Q: The target is the TfoX/Sxy family protein from Paracoccaceae, and the binder is a 67-residue minibinder. Structures and binding effects alike are computed here; however plausible they look, they are predictions, not measurements.
Target sequence: MAHDEGVAELLRERLEGERFREQRMFGGLALMVEGHMVAGVLGESALFRPGRDRMEEALALPGVTPMTMGARTMGGFVAASPEALGDDATLDRLLALSLACIRALPPKA
Starting binder: MTLKEMIQIFGFAIIIAGEKDEELKERFGKVLEIFEELQDSGVSDDDEELKKAVEEASDELMEELDQ

The predicted pose of the binder on its target:
Amino acid sequence: MAHDEGVAELLRERLEGERFREQRMFGGLALMVEGHMVAGVLGESALFRPGRDRMEEALALPGVTPMTMGARTMGGFVAASPEALGDDATLDRLLALSLACIRALPPKA
Amino acid sequence: MTLKEMIQIFGFAIIIAGEKDEELKERFGKVLEIFEELQDSGVSDDDEELKKAVEEASDELMEELDQ
């Protein structure tokens, strides 16, 4: 499985002001801040982590849906369509929400 | 949903599980490697049997996190 290089580059550009690391897995790419996943590349889409407290705000954005895994919803995570990723305001809001979520968590290695 | 997408999402869930339980990350990481090798072997993205296996592993992981 390969990540979409265009989505990855977009996220790297938007996180340029942050200290982040990339964690490659088979076919996928996770972007890590302070040891927590803030975003993930999912084909031409991406996963973001607003957290349970900010789900309503994230889901109000166009092209943003709950992240599901089979019949389960991954609480606190959303999927952003290619159209959402192409909208600067939506993308920047999703990253801001995800960073706020991460900053509320205890730091990890 | 394609097999590839299901495997990617499973991988993200494993990373999140590792925030609380490194043993879960290690255990399910080995399961992920098996799914990845099977997909690399030319299994169809629409293989329903493997999709079901990924879904069951995902459910098991989430159930362990809810404990």
The first candidate carries one mutation, Q8A, on the binder's helix 1. What does it do?

A: The predicted effect is neutral, so the start remains the current lead. Gln8 hydrogen-bonds to the backbone of the target's Gly27 and also lies against Gly27 and Leu42. Ala8 keeps only the Gly27 contact. Binder Lys4 now reaches Gly27 and Gln39 reaches Phe26, while Glu36 gives up its hydrogen bond to Phe26's backbone. The likeliest reading is that small gains and losses offset each other.

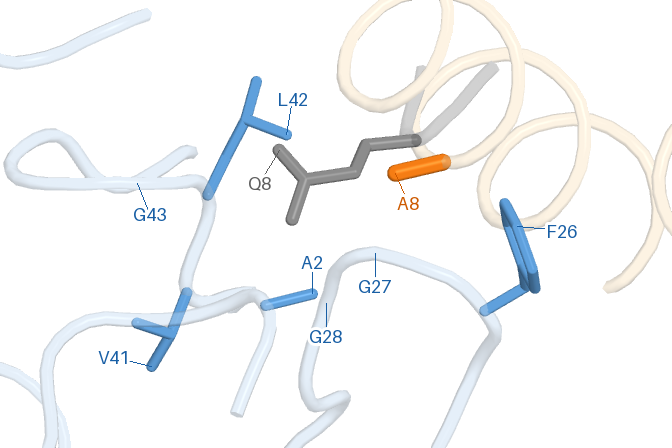
Q8A on the binder, with the old side chain gray, the new one orange and target residues including Phe26, Gly27 and Leu42 blue. Throughout, dashed lines are the polar contacts of just the one model drawn; a bond that most other predictions lack is treated as absent in the text.

Q: With Gln8 back in place, F12K puts a lysine further along helix 1. How does that fare?

A: Negative, in the predictions. Phe12 sits among the target's Leu29, Ala30, Met37, Gly40, Val41 and Leu42, a largely nonpolar surface. Lys12 has no reliably modelled position, so its new contacts can't be read. The probable problem is charge: lysine's positive end is poorly suited to such greasy surroundings.

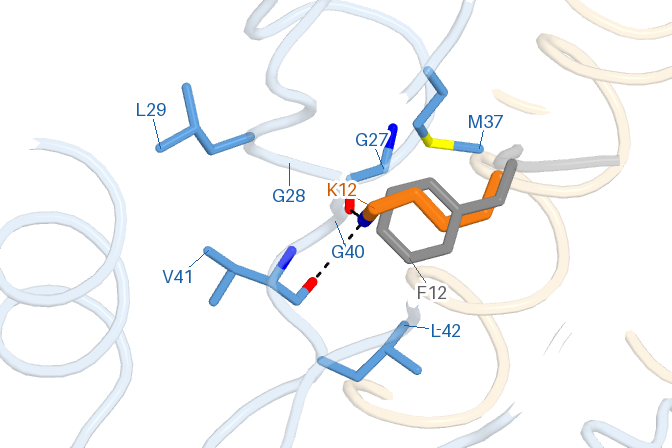
F12K on the binder, with the target's Leu29, Met37, Gly40, Val41 and Leu42.

Q: Phe12 is restored. The next candidate is E5L/Q8A/D59Q: two mutations on helix 1 and one on helix 3. What is the result?

A: A positive predicted effect, and all three mutations carry forward in the new current lead. Glu5 makes only marginal contact with the target's Leu42, whereas Leu5 rests firmly against it. Ala8 again keeps Gly27 alone. Asp59 grazes Arg72; Gln59 lies against it and hydrogen-bonds to Met69's backbone. Leucine beside leucine is a sensible nonpolar match, which may contribute. Q8A alone is neutral on the starting design, but nothing here separates E5L from D59Q.

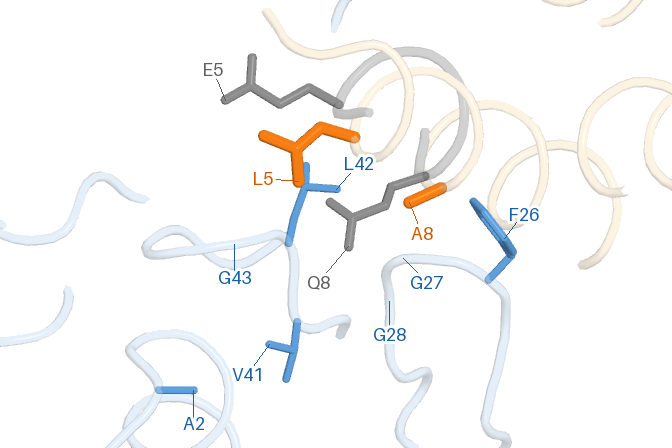
E5L and Q8A on the binder, with the target's Phe26, Gly27, Val41 and Leu42.

Q: On that lead, K4S/E63Q/D66Y changes one residue near the start of helix 1 and two on helix 3. Does it help?

A: No, the predicted effect is negative. Lys4 leaves the target's Phe26 and Gly27, and Ser4 touches Ala2 instead. Glu63 has a salt bridge with Arg72, and Asp66 has them with both Arg52 and Arg72. Gln63 makes no lasting contact, and Tyr66 only skims Arg52 and Gly75. Losing two negative charges opposite arginines plausibly hurts, though the three mutations are not tested apart.

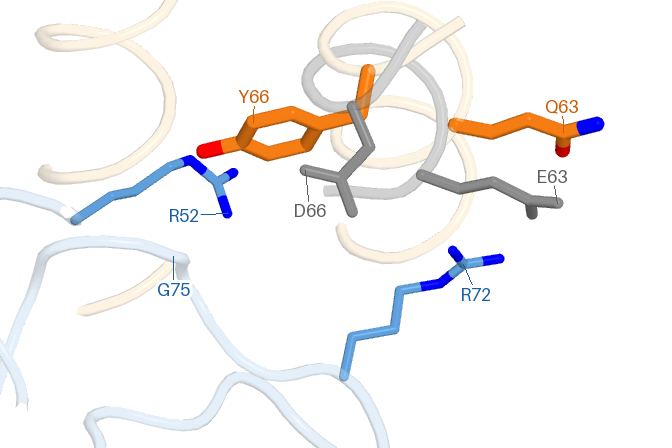
E63Q and D66Y on the binder, with the target's Arg52, Arg72 and Gly75.

Q: Those three revert. What about F12L alone, which swaps an aromatic side chain for a smaller nonpolar one?

A: The prediction is again negative. Against this lead, Phe12 touches the target's Met25, Leu29, Ala30, Met37, Gly40, Leu42 and Leu47. Leu12 keeps Ala30, Met37, Gly40 and Leu42 but loses the others. Leucine is nonpolar too, so the likely shortfall in this setting is size: it fills less of the space.

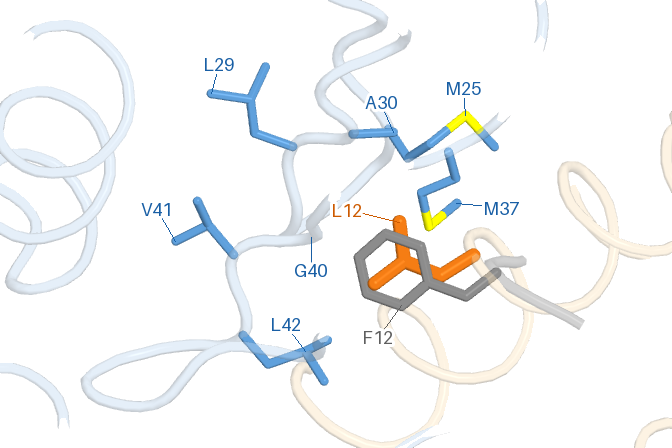
F12L on the binder, with the target's Met25, Leu29, Ala30, Met37 and Leu42.

Q: Phe12 returns, and I9L/E55T/M62Q alters one residue on helix 1 and two on helix 3. Which way does it go?

A: It goes the wrong way, with a negative predicted effect. Leu9 retains the target's Met67 and Met69 but drops Leu42. Thr55 loses Glu55's contact with Met69 and just brushes Gly70. Met62 lies against Met69, Arg72 and Met74; Gln62 keeps only Arg72. Glutamine's polarity may suit those methionines less well, but the candidate can't show which mutation matters most.

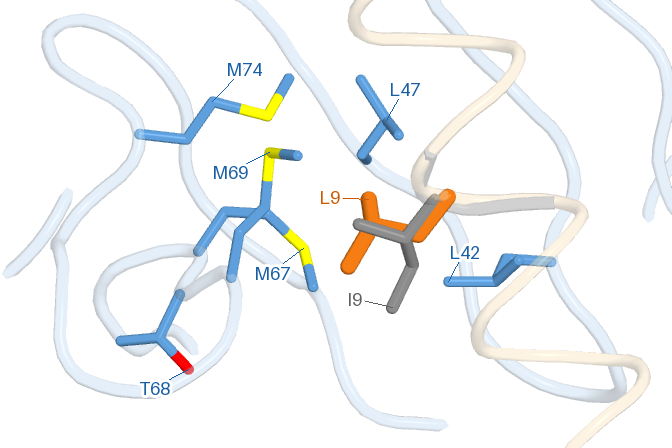
I9L on the binder, with the target's Leu42, Leu47, Met67 and Met69.

Q: All three go back. M62F now tries an aromatic side chain at that helix 3 position. What happens?

A: The predicted effect turns positive, and M62F joins the current lead. Phe62 keeps Met62's contacts with the target's Met69, Arg72 and Met74 and adds Thr68 and Thr73. Nearby, binder Ala13 gains Met74 and Gln59 gains Met69. As a single mutation it can take the credit, and the broad nonpolar surface of phenylalanine probably covers this patch better.

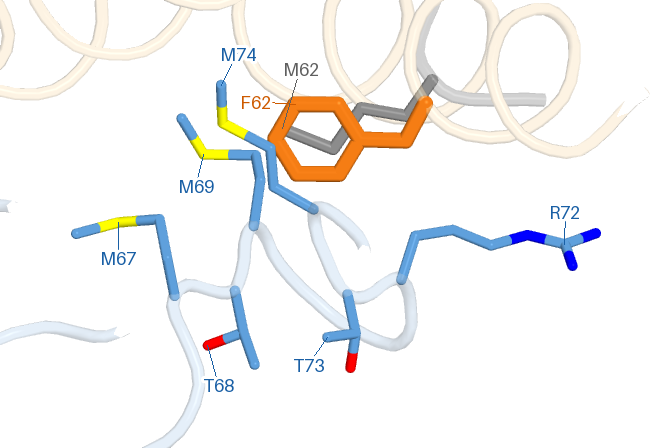
M62F on the binder, with the target's Thr68, Met69, Arg72, Thr73 and Met74.

Q: With Phe62 in place, S58D adds a negative charge on helix 3. Is that useful near the target's arginines?

A: Not according to the model: the predicted effect is negative, even though Asp58 gains a salt bridge with the target's Arg72. Both Ser58 and Asp58 lie against Met69. Elsewhere Gln59 loses its hydrogen bond to Met69's backbone, Glu55 loses Met69 and Ala13 loses Met74. A charge beside nonpolar Met69 may cost more than the new salt bridge returns.

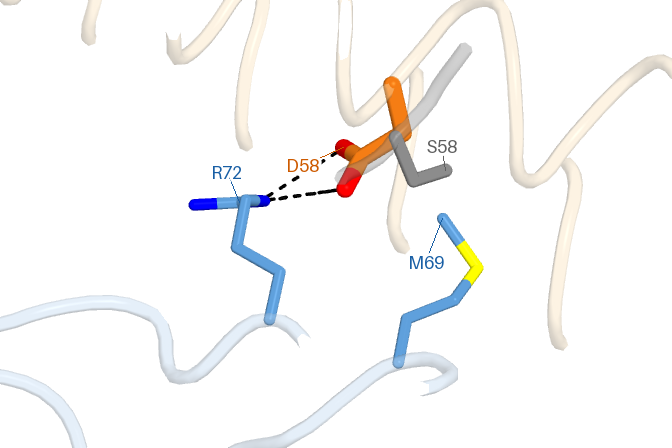
S58D on the binder, with the target's Met69 and Arg72.

Q: Ser58 is kept. I9M/A13W/I15V reshapes three positions on helix 1. How does the candidate compare?

A: Its predicted effect is strongly negative. Met9 holds the same target contacts as Ile9: Leu42, Met67 and Met69. Trp13 adds Met67 to Ala13's Met74, and Val15 adds Met32 to Ile15's Met25. Yet Ser58 loses Met69, and Gly18's backbone loses its hydrogen bond to Lys108. Tryptophan's bulk is one suspect, but with three mutations together that stays unproven.

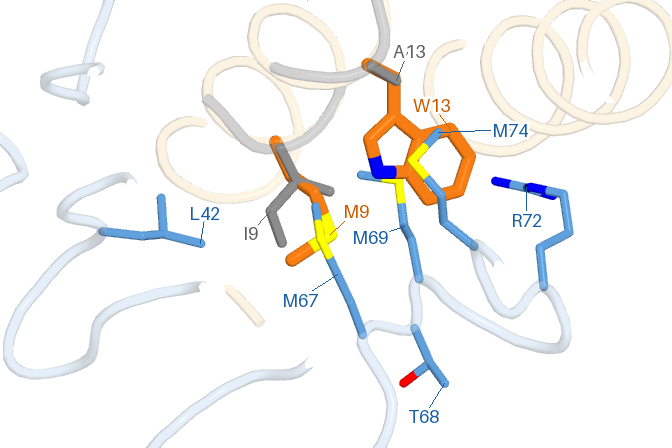
I9M and A13W on the binder, with the target's Leu42, Met67, Met69 and Met74.

Q: Those are undone. K4Q removes a positive charge near the start of helix 1. Does the prediction move?

A: Hardly: the effect is neutral, and Lys4 stays in the current lead. Lys4 lies against the target's Phe26 and Gly27, while Gln4 shifts to Ala2. Binder Gln59 also loses its contact with Met69 but keeps its other links. It seems that neither lysine's charge nor its exact contacts matter much here.

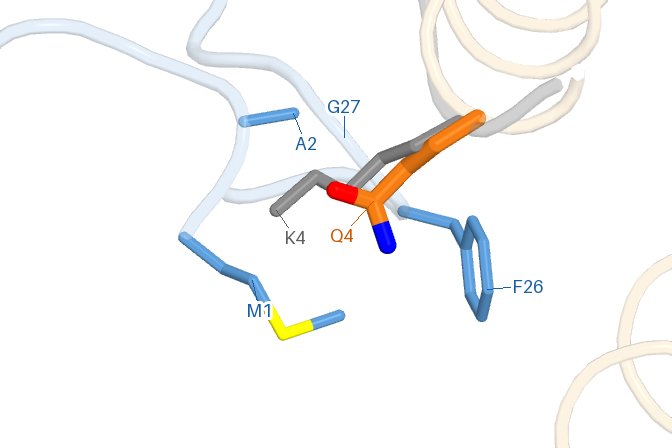
K4Q on the binder, with the target's Met1, Ala2, Phe26 and Gly27.

Q: E36S shortens a side chain on helix 2 and removes its charge. What does the model say?

A: It predicts a negative effect, so Glu36 stays. Both Glu36 and Ser36 touch the target's Phe26, but binder Lys4 loses its own contact with that residue. Serine's smaller size probably leaves Phe26 less well covered.

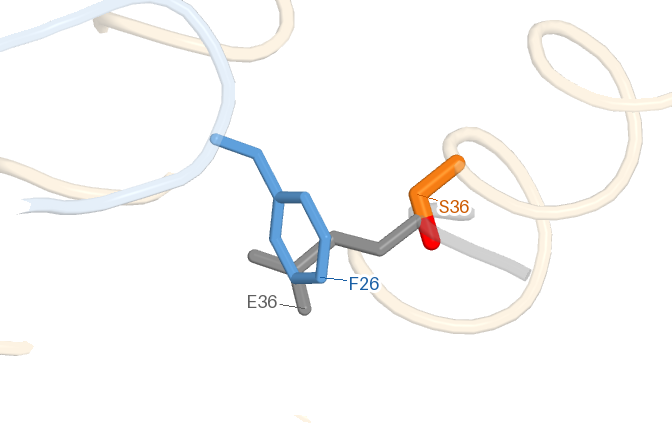
E36S on the binder, with the target's Phe26.

Q: Next comes A8L/G18D/E19R, all on helix 1. What is the outcome?

A: Strongly negative, as predicted. None of the three new side chains has a trustworthy modelled position, so only the lost contacts can be described. Ala8 touches the target's Gly27, Gly18's backbone hydrogen-bonds to Lys108, and Glu19 pairs with Arg49 and hydrogen-bonds to His36. Arginine at position 19 would put like charge near Arg49, a plausible penalty, but the candidate doesn't isolate it.

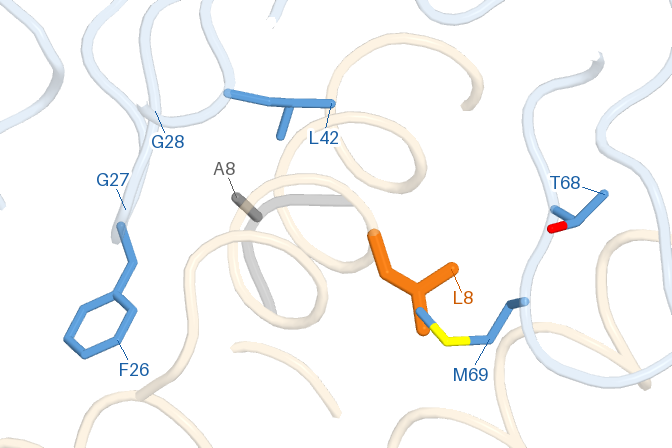
A8L laid onto the earlier design's pose, with the target's Phe26, Gly27, Leu42 and Met69.

Q: After those revert, F12L comes back in company, as F12L/L32G/S58A across all three helices. Does the combination behave differently?

A: It does: the predicted effect is positive, and all three mutations enter the current lead. Leu12 gives up the target's Met25 but touches Leu47 while keeping Gly28, Leu29, Ala30, Met37, Gly40 and Leu42. Gly32 now grazes Phe26, which Leu32 does not reach, and Ala58 stays against Met69. Binder Ile14 gains Met25 and Phe26. Alanine's lack of charge or polarity may suit Met69, but the gain belongs to the trio. F12L alone is negative on an earlier lead.

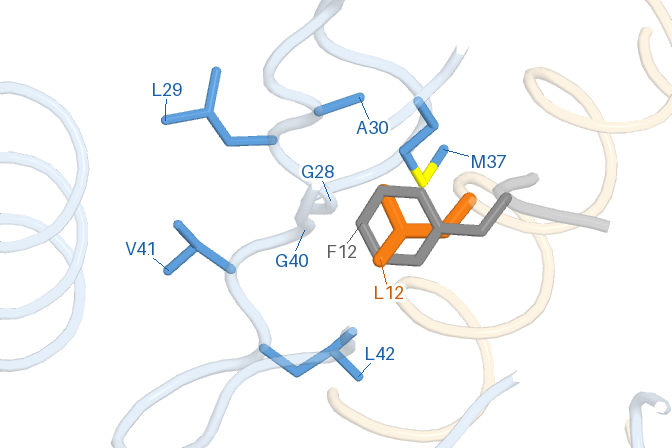
F12L on the binder, with the target's Leu29, Ala30, Met37, Gly40 and Leu42.

Q: On the updated lead, G29Y places a large aromatic residue on helix 2. What follows?

A: A large negative predicted effect. Gly29 only grazes the target's Phe26, and Tyr29 can't be placed with any assurance. A tyrosine is far bulkier than glycine, so crowding is a reasonable guess, though no contact confirms it.

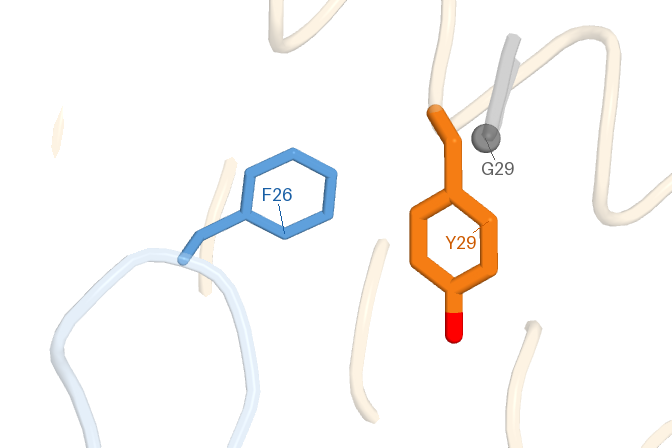
G29Y on the binder, with the target's Phe26.

Q: Gly29 is restored. I7L/A8Q/G32Q brings glutamine back to position 8 and adds another on helix 2. Is this better?

A: The predicted effect is negative. Gln8 recovers a hydrogen bond to the backbone of the target's Gly27, and Gln32 lies against Phe26, while Leu7 grazes Phe26 just as Ile7 does. Against that, Leu12 loses Leu29, Ile14 loses Phe26 and Glu55 loses Gly70. Those losses may outweigh the added polar contact, but the contacts don't reveal which mutation is responsible.

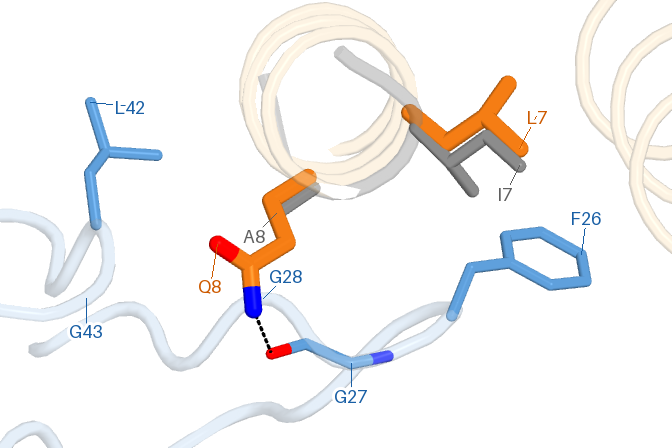
I7L and A8Q on the binder, with the target's Phe26, Gly27, Gly28 and Leu42.

Q: With those reversed, I16A/Q59D/F62Q trims helix 1 and changes two helix 3 residues. How does it score against the lead?

A: Far below it; the predicted effect is heavily negative. Ile16 lies against the target's Met37 and Phe77, which Ala16 scarcely reaches. Asp59 gains a salt bridge with Arg72 but loses Gln59's hydrogen bond to Met69's backbone. Gln62 keeps Arg72 and gives up Met69, Thr73 and Met74. Reduced nonpolar contact at positions 16 and 62 is a likely contributor, with the shares unknown.

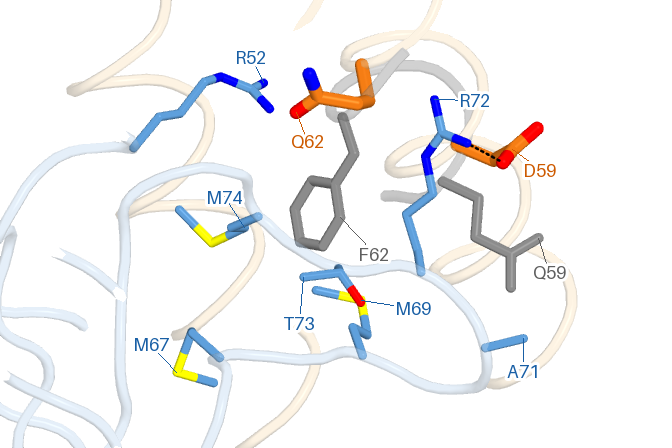
Q59D and F62Q on the binder, with the target's Met69, Arg72, Thr73 and Met74.

Q: Those three revert as well. I16G tests position 16 by itself. What does it show?

A: Once more the predicted effect is strongly negative, this time from a single mutation. Gly16 loses Ile16's contacts with the target's Met37 and Phe77, although its backbone hydrogen-bonds to Lys108. The whole binder shifts in the model, and Glu19 loses His36. The simplest inference is that this spot needs a nonpolar side chain, which glycine lacks.

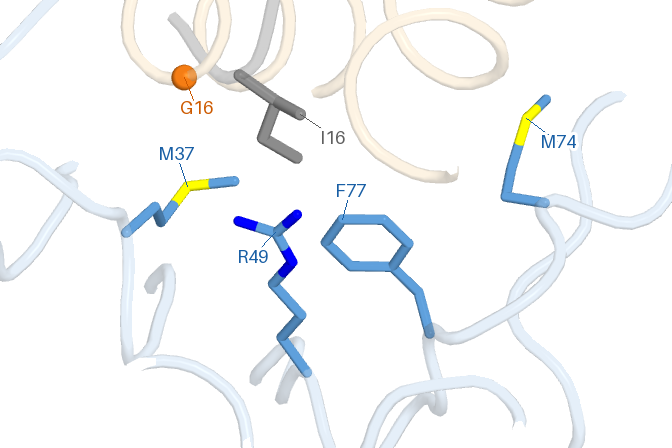
I16G on the binder, with the target's Met37, Arg49, Met74 and Phe77.

Q: Ile16 therefore stays. Which design is best overall, and how does it compare with the start?

A: The best is the lead established by F12L/L32G/S58A, which also carries E5L/Q8A/D59Q and M62F. Relative to the start, its predicted effect is positive and large.
Final binder: MTLKLMIAIFGLAIIIAGEKDEELKERFGKVGEIFEELQDSGVSDDDEELKKAVEEAAQELFEELDQ

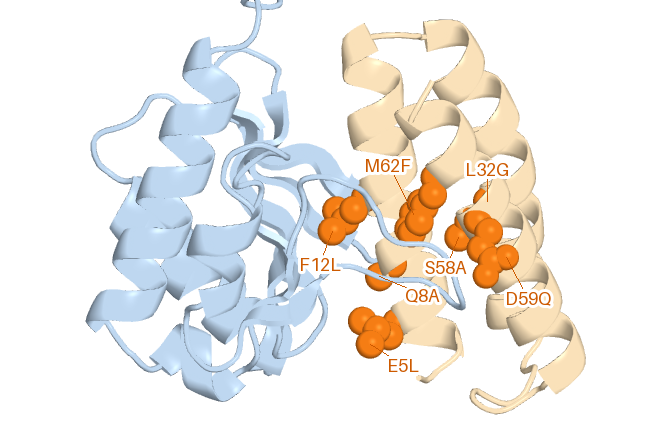
The whole final complex, with the target pale blue, the binder pale orange and the side chains that differ from the start shown as orange spheres.

Q: What, then, does this target want from a binder?

A: The predictions favor a nonpolar face on helix 1. Position 16 has the clearest single-mutation support: keep isoleucine there, not glycine. Position 12 needs a nonpolar side chain, never lysine; leucine is favored only alongside L32G/S58A. Leu5 and Ile9 fit the surface around the target's Leu42, though their own contributions are not isolated.

On helix 3, phenylalanine at position 62 is favored against Met69, Thr73 and Met74. Position 58 should avoid aspartate; alanine is present in the best design, but its separate effect is unknown. Gln59 can hydrogen-bond to Met69's backbone. Acidic residues at 19, 63 and 66 match the target's Arg49, Arg72 and Arg52 respectively, a sensible pattern supported only by grouped mutations.

On helix 2, keep Glu36 near Phe26 and avoid tyrosine at position 29. Position 4 accepts lysine or glutamine, and position 8 tolerates alanine. The broader caution is that one added salt bridge or hydrogen bond does not guarantee a better prediction if nonpolar contacts suffer elsewhere.